# Nanobody substitutions against a sea star C-type lectin domain

How does a binder hold a surface that is partly acidic, partly greasy and partly bare backbone? This site, on a C-type lectin domain-containing protein from Valvatida, poses that problem. A helix presents carboxylates near hydrophobic side chains, then runs into a loop rich in leucine and proline.

The target sequence: MVRKRFIFGLISLHLIMGCTAGDEMCKASIGGRRGACPSTWIKWGGKCYKAIMVKLTWSEAKKECTKMGGAMVAPRSQEETDFLMTLLPLQSQFWINCNDLKEEGTWKCQDGTDEVEYRNWWTLGEEPNNRRDEDCAVVYLISGEWIDVDCISLYRAMCVRPAPQLHF

The starting nanobody: QVQLQESGGGLVQAGGSLRLSCAASGSISGLYNITWYRQAPGKQREWVATMFADGRIRYASSVEGRFTLSRDNAKNTVYLQMNSLKPEDTAVYYCNLLQLDTHYWGQGTQVTVSS

The predicted pose of the binder on its target:
């Protein structure tokens, strides 16, 4: 269910006209219940994405994504990674939902509840180097390649959530 | 602080071409990304293409090979050349400029591709 924009559209139970100030947005919001992403989120690949511009530790970034109604992203492809990079300034690095905290050297990536098998470690730098347990992954290179870093390091992050489902 | 003006939209038959322009003015630092998004009626806004500040370009798979970004640095203008247009490309096209953690949006230009 749904909200508003500046243009004061007429809204009925069968139609939503959004895009108002306050609790809203729009016009994507007319179909808000038709798969539109929340205001300030960008749809790609059937999901909604939003960048966290402030630099946070891995666990802080994960919590912030949950607070916003989503989860920290775990990329499934180079194409998704390329899109994610468009949401941040040039050469920004960002956390992904991948770590080897449970078992050193065994990396787990999750997109919400789903395990993700995609890996894009920086091979010329021999990543991950697995020097210490509790390592976390960051998209580090402008090519979208990953390195492992201390989870207490500070990086930006990406949140993802399902696009809202349409119910008729 | 930054203003964006899209232009070049219009009506074209399927298989035709259009060139969109996004002209930026105001406090331009020279280190910015330009992204095109599009939104069809009743659909969500979707990513089309981005030119990064360093000149690298990325396209959505749905337009790759048909659309081409280019830049005129002297005019702070980015162009989206759209070839082999399909009815599915019908949308309002929005230009976005990302500079210093701030996104600026244009008002959009309508592209209509008739079959």
């Amino acid at each position: 269910m749904v909200r508003k924009r500046f243009i004061f559209g007429l809204i009925s139970l069968h139609l939503i006209m959004g895009c108002t100030a306050g609790d809203e947005m729009c016009k994507a919001s007319i179909g808000g219940r038709r798969g539109a992403c929340p205001s300030t989120w960008i749809k790609w690949g059937g999901k909604c994405y939003k960048a966290i511009m402030v630099k946070l530790t891995w666990s802080e970034a994960k919590k912030e994504c949950t607070k916003m109604g989503g989860a920290m992203v775990a990329p499934r492809s180079q194409e998704e990674t390329d899109f994610l990079m468009t949401l941040l300034p040039l050469q920004s690095q960002f956390w992904i939902n991948c770590n080897d905290l449970k078992e050193e050297g065994t990396w787990k990536c999750q997109d919400g509840t789903d395990e993700v098998e995609y890996r894009n470690w920086w091979t010329l730098g021999e990543e991950p180097n697995n020097r210490r347990d509790e390592d976390c992954a960051v998209v580090y290179l402008i090519s979208g390649e990953w390195i492992d870093v201390d989870c207490i390091s500070l990086y930006r992050a990406m949140c993802v959530r399902p696009a809202p489902q349409l119910h008729f | 602080q930054v203003q964006l003006q899209e232009s070049g939209g219009g009506l074209v038959q399927a298989g035709g071409s259009l060139r969109l322009s996004c002209a930026a003015s105001g406090s331009i630092s020279g280190l910015y990304n330009i992204t095109w998004y599009r939104q069809a009626p009743g659909k969500q806004r979707e990513w089309v293409a981005t030119m990064f500040a360093d000149g690298r370009i990325r396209y959505a798979s749905s337009v790759e090979g048909r659309f081409t970004l280019s830049r005129d640095n002297a005019k702070n203008t980015v162009y989206l050349q759209m070839n082999s247009l399909k009815p599915e490309d019908t949308a309002v096209y929005y230009c976005n400029l990302l500079q210093l953690d701030t996104h600026y949006w244009g008002q959009g230009t309508q592209v209509t591709v008739s079959s």

Residues are numbered sequentially along each chain, without an antibody numbering scheme. All structures and outcomes here are computed, and none has been tested experimentally. Each trial modifies the baseline, the best design so far.

## T50L/R58H/D101Q

What happens when binder positions 50 and 58 in CDR2 change along with 101 in CDR3?

The combination is computed to be unfavorable. In the baseline, T50 rests on target T86, while R58 and D101 form salt bridges with target D82 and R156. The variant cannot be placed reliably. Weaker charge pairing or crowding by leucine could be responsible, but the effects are not separated.

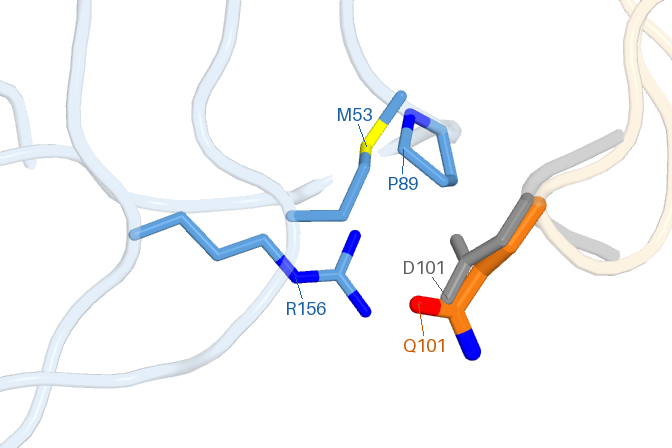
D101Q laid onto the earlier pose near target M53, P89 and R156, with the old side chain gray, the new one orange and target residues blue, as in all close-ups. Each close-up shows one of several predicted models, with close polar atoms joined by dashes; some don't hold up in repeat predictions, and the text doesn't count them.

## L98V

How does a shorter side chain fare at this CDR3 position?

L98V is expected to reduce affinity. Binder L98 lies against target L88 and P89. Valine may not reach that loop in this setting, though the variant yields no dependable structure to check.

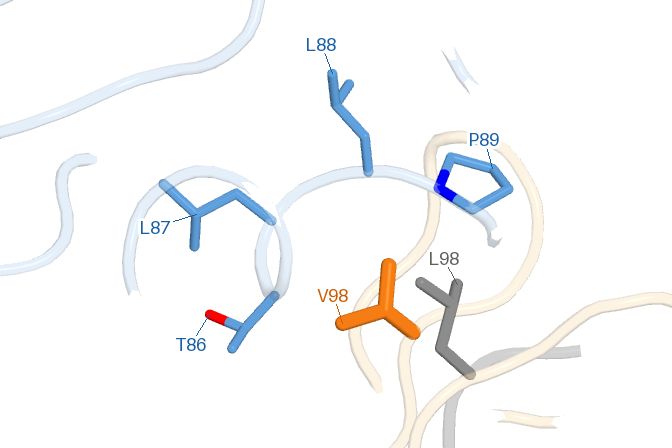
L98V beside target T86, L87, L88 and P89.

## N33R

What does arginine do in place of this CDR1 asparagine?

N33R brings a predicted loss. Binder N33 hydrogen-bonds to the backbone of target L88. Arginine is also a donor, but its length may be hard to accommodate on this baseline, and its position remains uncertain.

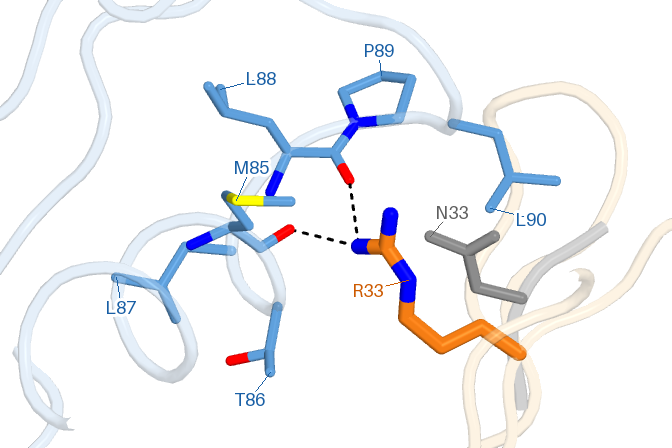
N33R beside the target stretch from M85 to L90.

## L98W/D101S

What if CDR3 takes a large ring at 98 and a small polar group at 101?

The pair is computed to be unfavorable, with no trustworthy binding mode. Tryptophan could crowd target L88 and P89, where leucine fits, and serine cannot retain the salt bridge to target R156.

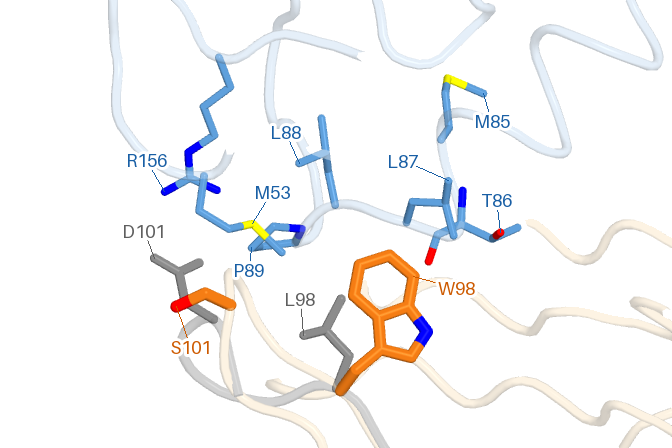
L98W/D101S laid onto the earlier pose near target L88, P89 and R156.

## N33R/D54N/D101E

How does N33R behave with conservative substitutions in CDR2 and CDR3?

A loss is predicted. D54N neutralizes a binder residue touching target L90, and D101E lengthens the partner of target R156. The complex is too uncertain to interpret, and since N33R is unfavorable alone here, the result says little about its companions.

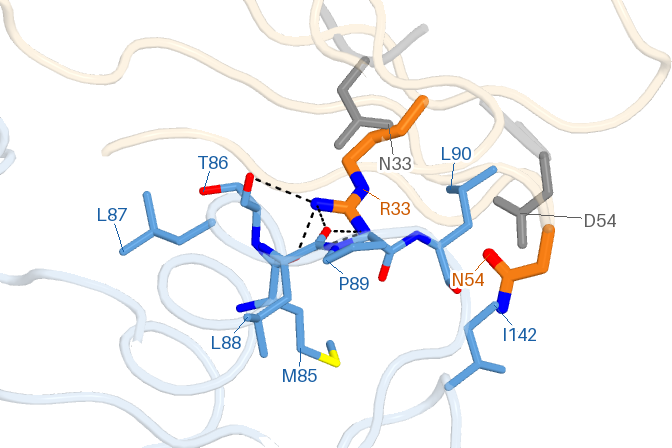
N33R/D54N near target M85 through L90 and I142.

## N33R/L98V

What comes of combining these substitutions on the starting design?

Together they are expected to reduce affinity. Both replace binder residues that contact target L88, and no credible arrangement emerges. The starting design remains the baseline.

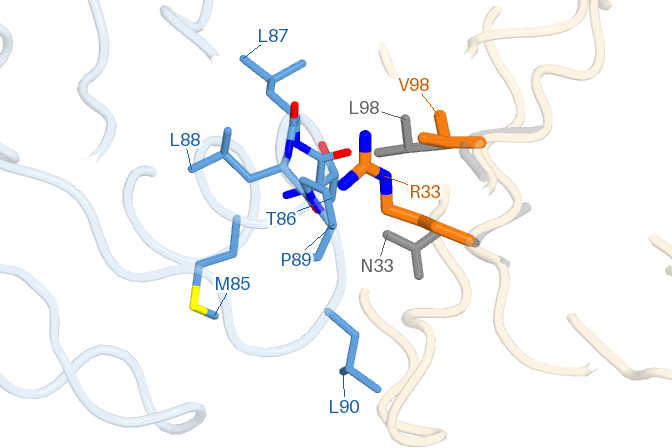
N33R/L98V laid onto the earlier pose beside target M85 through L90.

## L31N/L100E/H103F

What about substitutions at the margins, in CDR1 and CDR3?

This set gives a predicted gain and becomes the baseline. Binder H103 only grazes target M53 and L87, whereas F103 settles against M53, a hydrophobic partner suited to phenylalanine. N31 brushes target L90, and E100 has no consistent partner, just as the leucines they replace have none.

The nanobody also repositions. Better packing at 103 is a plausible cause, but no variant isolates it.

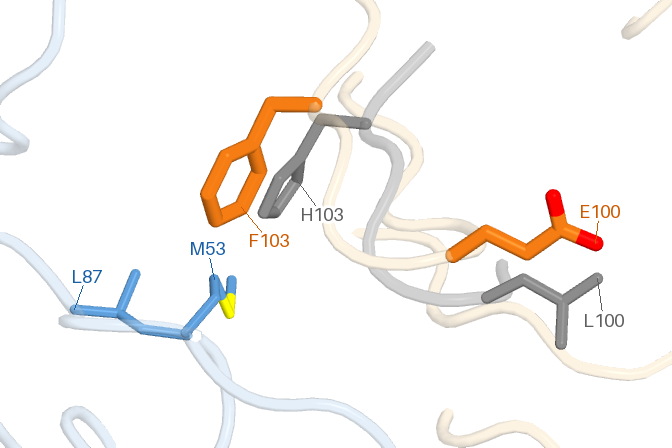
H103F/L100E with target M53 and L87.

## D54L

What is the effect of a hydrophobic residue at this CDR2 position?

D54L is computed to be unfavorable. Binder D54 contacts target L90, so leucine looks like a chemical match, yet the variant finds no convincing placement. The contacts do not explain why.

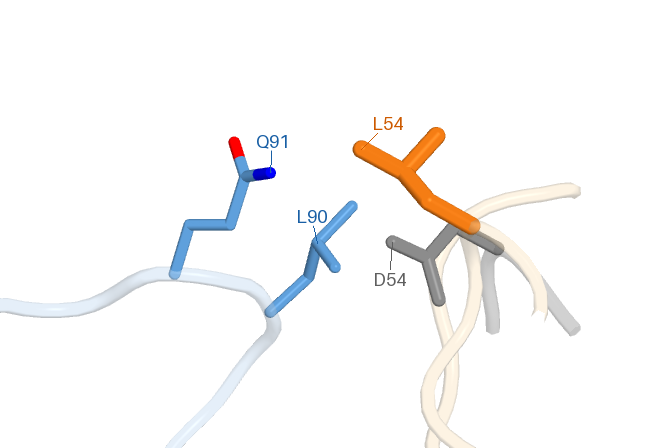
D54L near target L90 and Q91.

## N33R/L98V

How does this pair fare with L31N/L100E/H103F in place?

It is now expected to enhance affinity and is carried forward. Where N33 bonds to the backbone of target L88, R33 reaches the backbones of M85, T86 and L88 and leans on T86 and L90. Arginine's spread of donors suits the exposed carbonyls at a helix end. V98 touches target P89 and L90, in place of leucine's L88 and P89.

The binder moves again. Its F52 meets target D82, R56 forms a salt bridge with D82, and Q44 bonds to the backbone of target C37. Binder W47, D54 and R56 leave target T86, L90 and I142, respectively. The earlier substitutions apparently let this pair adopt a fit that it cannot find on the starting design.

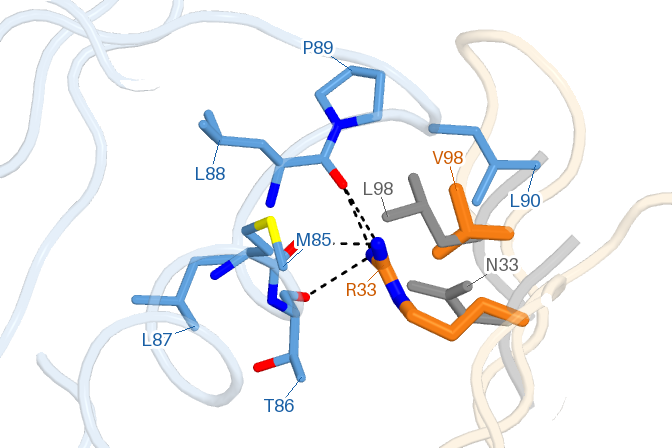
N33R/L98V beside target M85 through L90, with the old binder laid onto the new pose.

## D101E

What does an extra methylene do for this CDR3 acid?

D101E is a predicted gain and joins the baseline. By now, binder D101 touches target P89 but no longer pairs with R156. Glutamate keeps the proline contact and restores the salt bridge, probably through its longer reach.

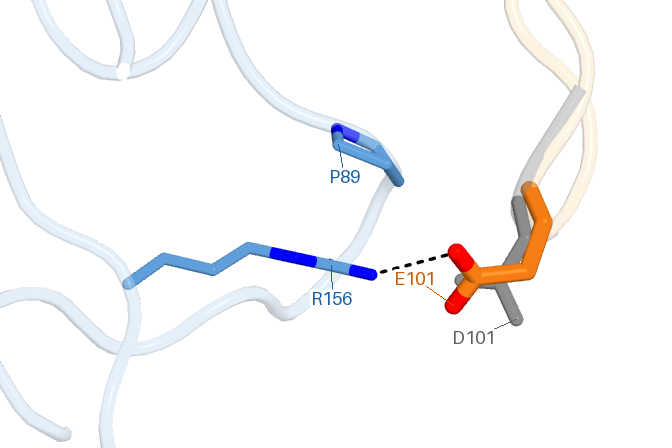
D101E with target P89 and R156.

## R33P/R58F/V98I

What follows from placing nonpolar substitutions in all three CDRs?

A large loss is predicted, and the binding mode becomes uncertain. Proline cannot donate R33's hydrogen bonds to the target backbone. Phenylalanine cannot form R58's salt bridge with target D82, and isoleucine adds bulk against target P89 and L90. Their individual costs are unknown.

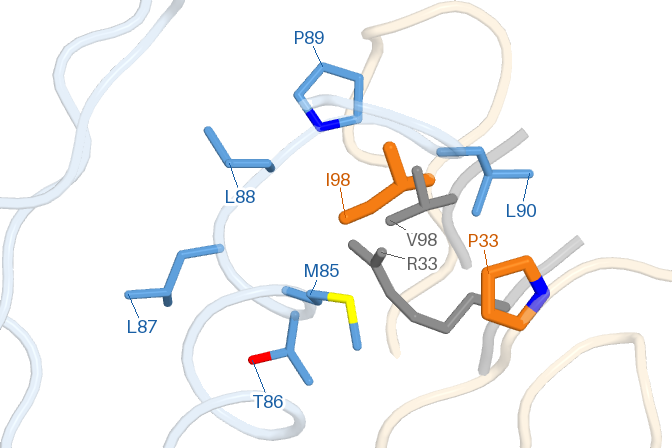
R33P/V98I laid onto the earlier pose beside target M85 through L90.

## N31I/R33P

What if the substitutions are confined to CDR1?

This pair is expected to reduce affinity sharply, leaving no reliable complex. Binder N31 only skims target L90 and Q91, while R33 grips the helix end. Proline, shared with the preceding trial, is therefore the likelier culprit, although it is never tested alone.

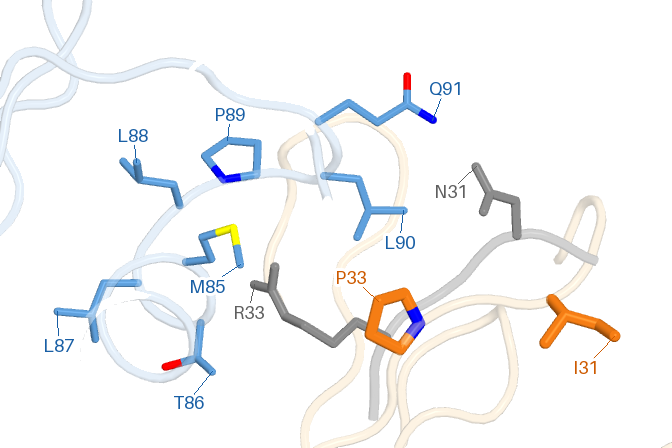
R33P/N31I laid onto the earlier pose beside target M85 through Q91.

## R58A

How does the design respond when this CDR2 arginine is trimmed to alanine?

R58A is computed to be favorable and is kept. The salt bridge from 58 to target D82 disappears, though alanine still touches that residue. Binder Y37 gains a hydrogen bond to target T86, W47 meets target E79, and R56 meets target S143. Binder R33 and F103 lose contact with target L90 and M53, respectively.

With R56 already pairing with D82, R58 may be redundant, and removing its bulk may let the framework settle against the helix.

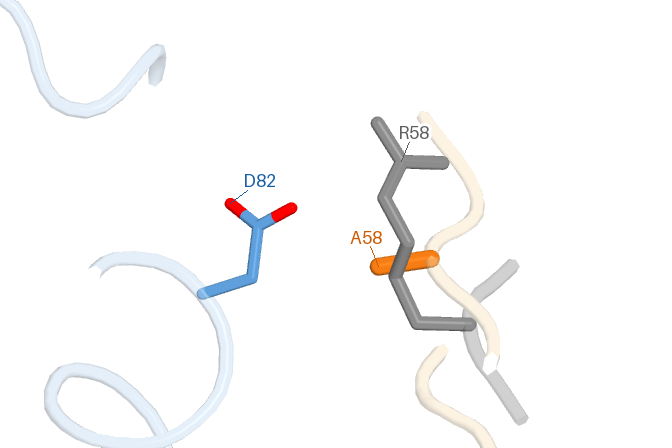
R58A beside target D82.

## V98I/F103Y

What do an added carbon and an added hydroxyl do in CDR3?

They produce a large predicted loss, with no well-defined placement. Binder V98 sits against target P89 and L90, and F103 against L87, L88 and P89. This hydrophobic patch may leave little room for isoleucine or no partner for tyrosine's hydroxyl. Either could be at fault.

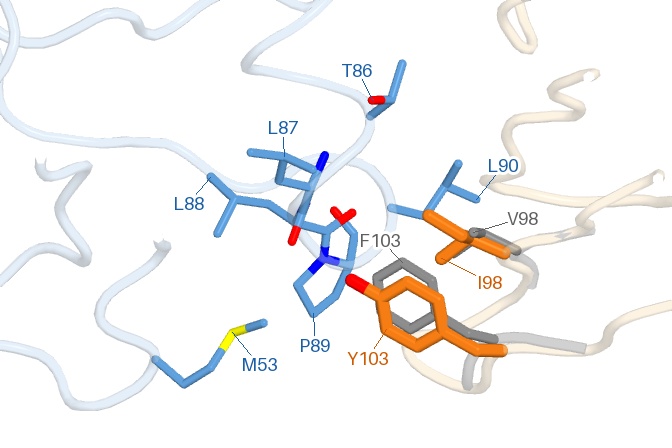
F103Y/V98I laid onto the earlier pose near target M53 and T86 through L90.

## T50I/Y59L/E100D

What results from two aliphatic substitutions in CDR2 and a shorter acid in CDR3?

The set is expected to reduce affinity and is not kept. Binder I50 retains threonine's contact with target T86 and adds D82, while L59 loses tyrosine's faint touch on target E79. D100 preserves E100's backbone-to-backbone hydrogen bond with target L90. A nonpolar group beside D82 could be costly, but these modest differences do not establish a cause.

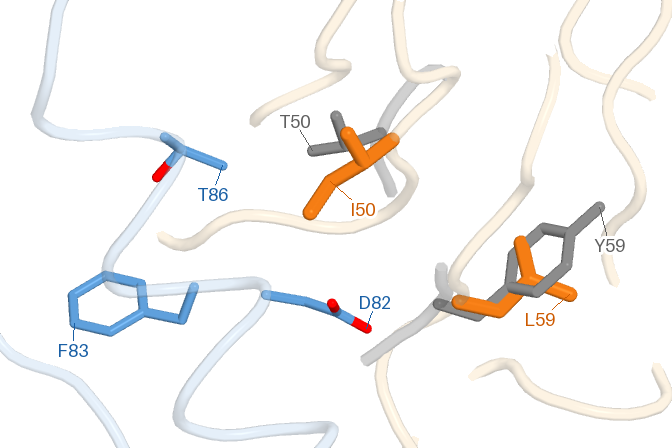
T50I/Y59L near target D82, F83 and T86.

## The resulting design

The best design carries L31N/N33R/R58A/L98V/L100E/D101E/H103F. It shows a large predicted gain over the start, and its interface is modelled with confidence.

Its sequence: QVQLQESGGGLVQAGGSLRLSCAASGSISGNYRITWYRQAPGKQREWVATMFADGRIAYASSVEGRFTLSRDNAKNTVYLQMNSLKPEDTAVYYCNLVQEETFYWGQGTQVTVSS

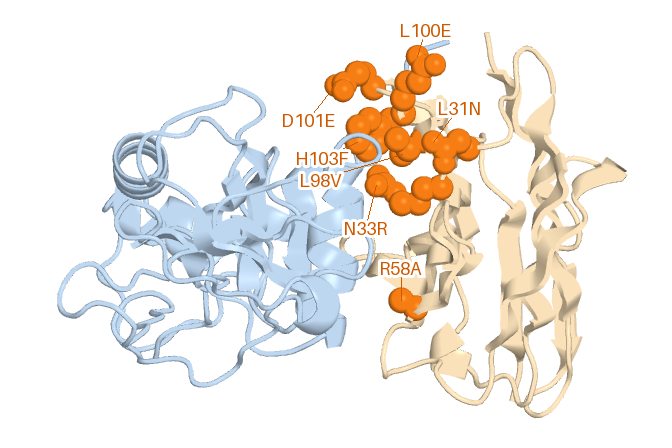
The final complex, with the target pale blue, the binder pale orange and side chains that differ from the start as orange spheres.

## What does this target want from a binder?

The predictions favor arginine at binder 33, donating to the backbone of target M85, T86 and L88. Along the target's L87–L90 stretch, they favor compact valine at 98, phenylalanine at 103 and a backbone hydrogen bond from 100. R33 and V98 are favorable only as a pair tested after L31N/L100E/H103F, so these residues are best treated as a set.

The favored charge pairs join binder E101 to target R156 and binder R56 to target D82, with a small residue at 58. Binder Y37, W47, T50, F52 and S61 line the target helix, while Q44 holds the loop at target C37.

The predictions argue against leucine at 54. With less certainty, because they appear only in combinations, they also discourage proline at 33, isoleucine or tryptophan at 98, tyrosine at 103 and larger aliphatic residues at 50.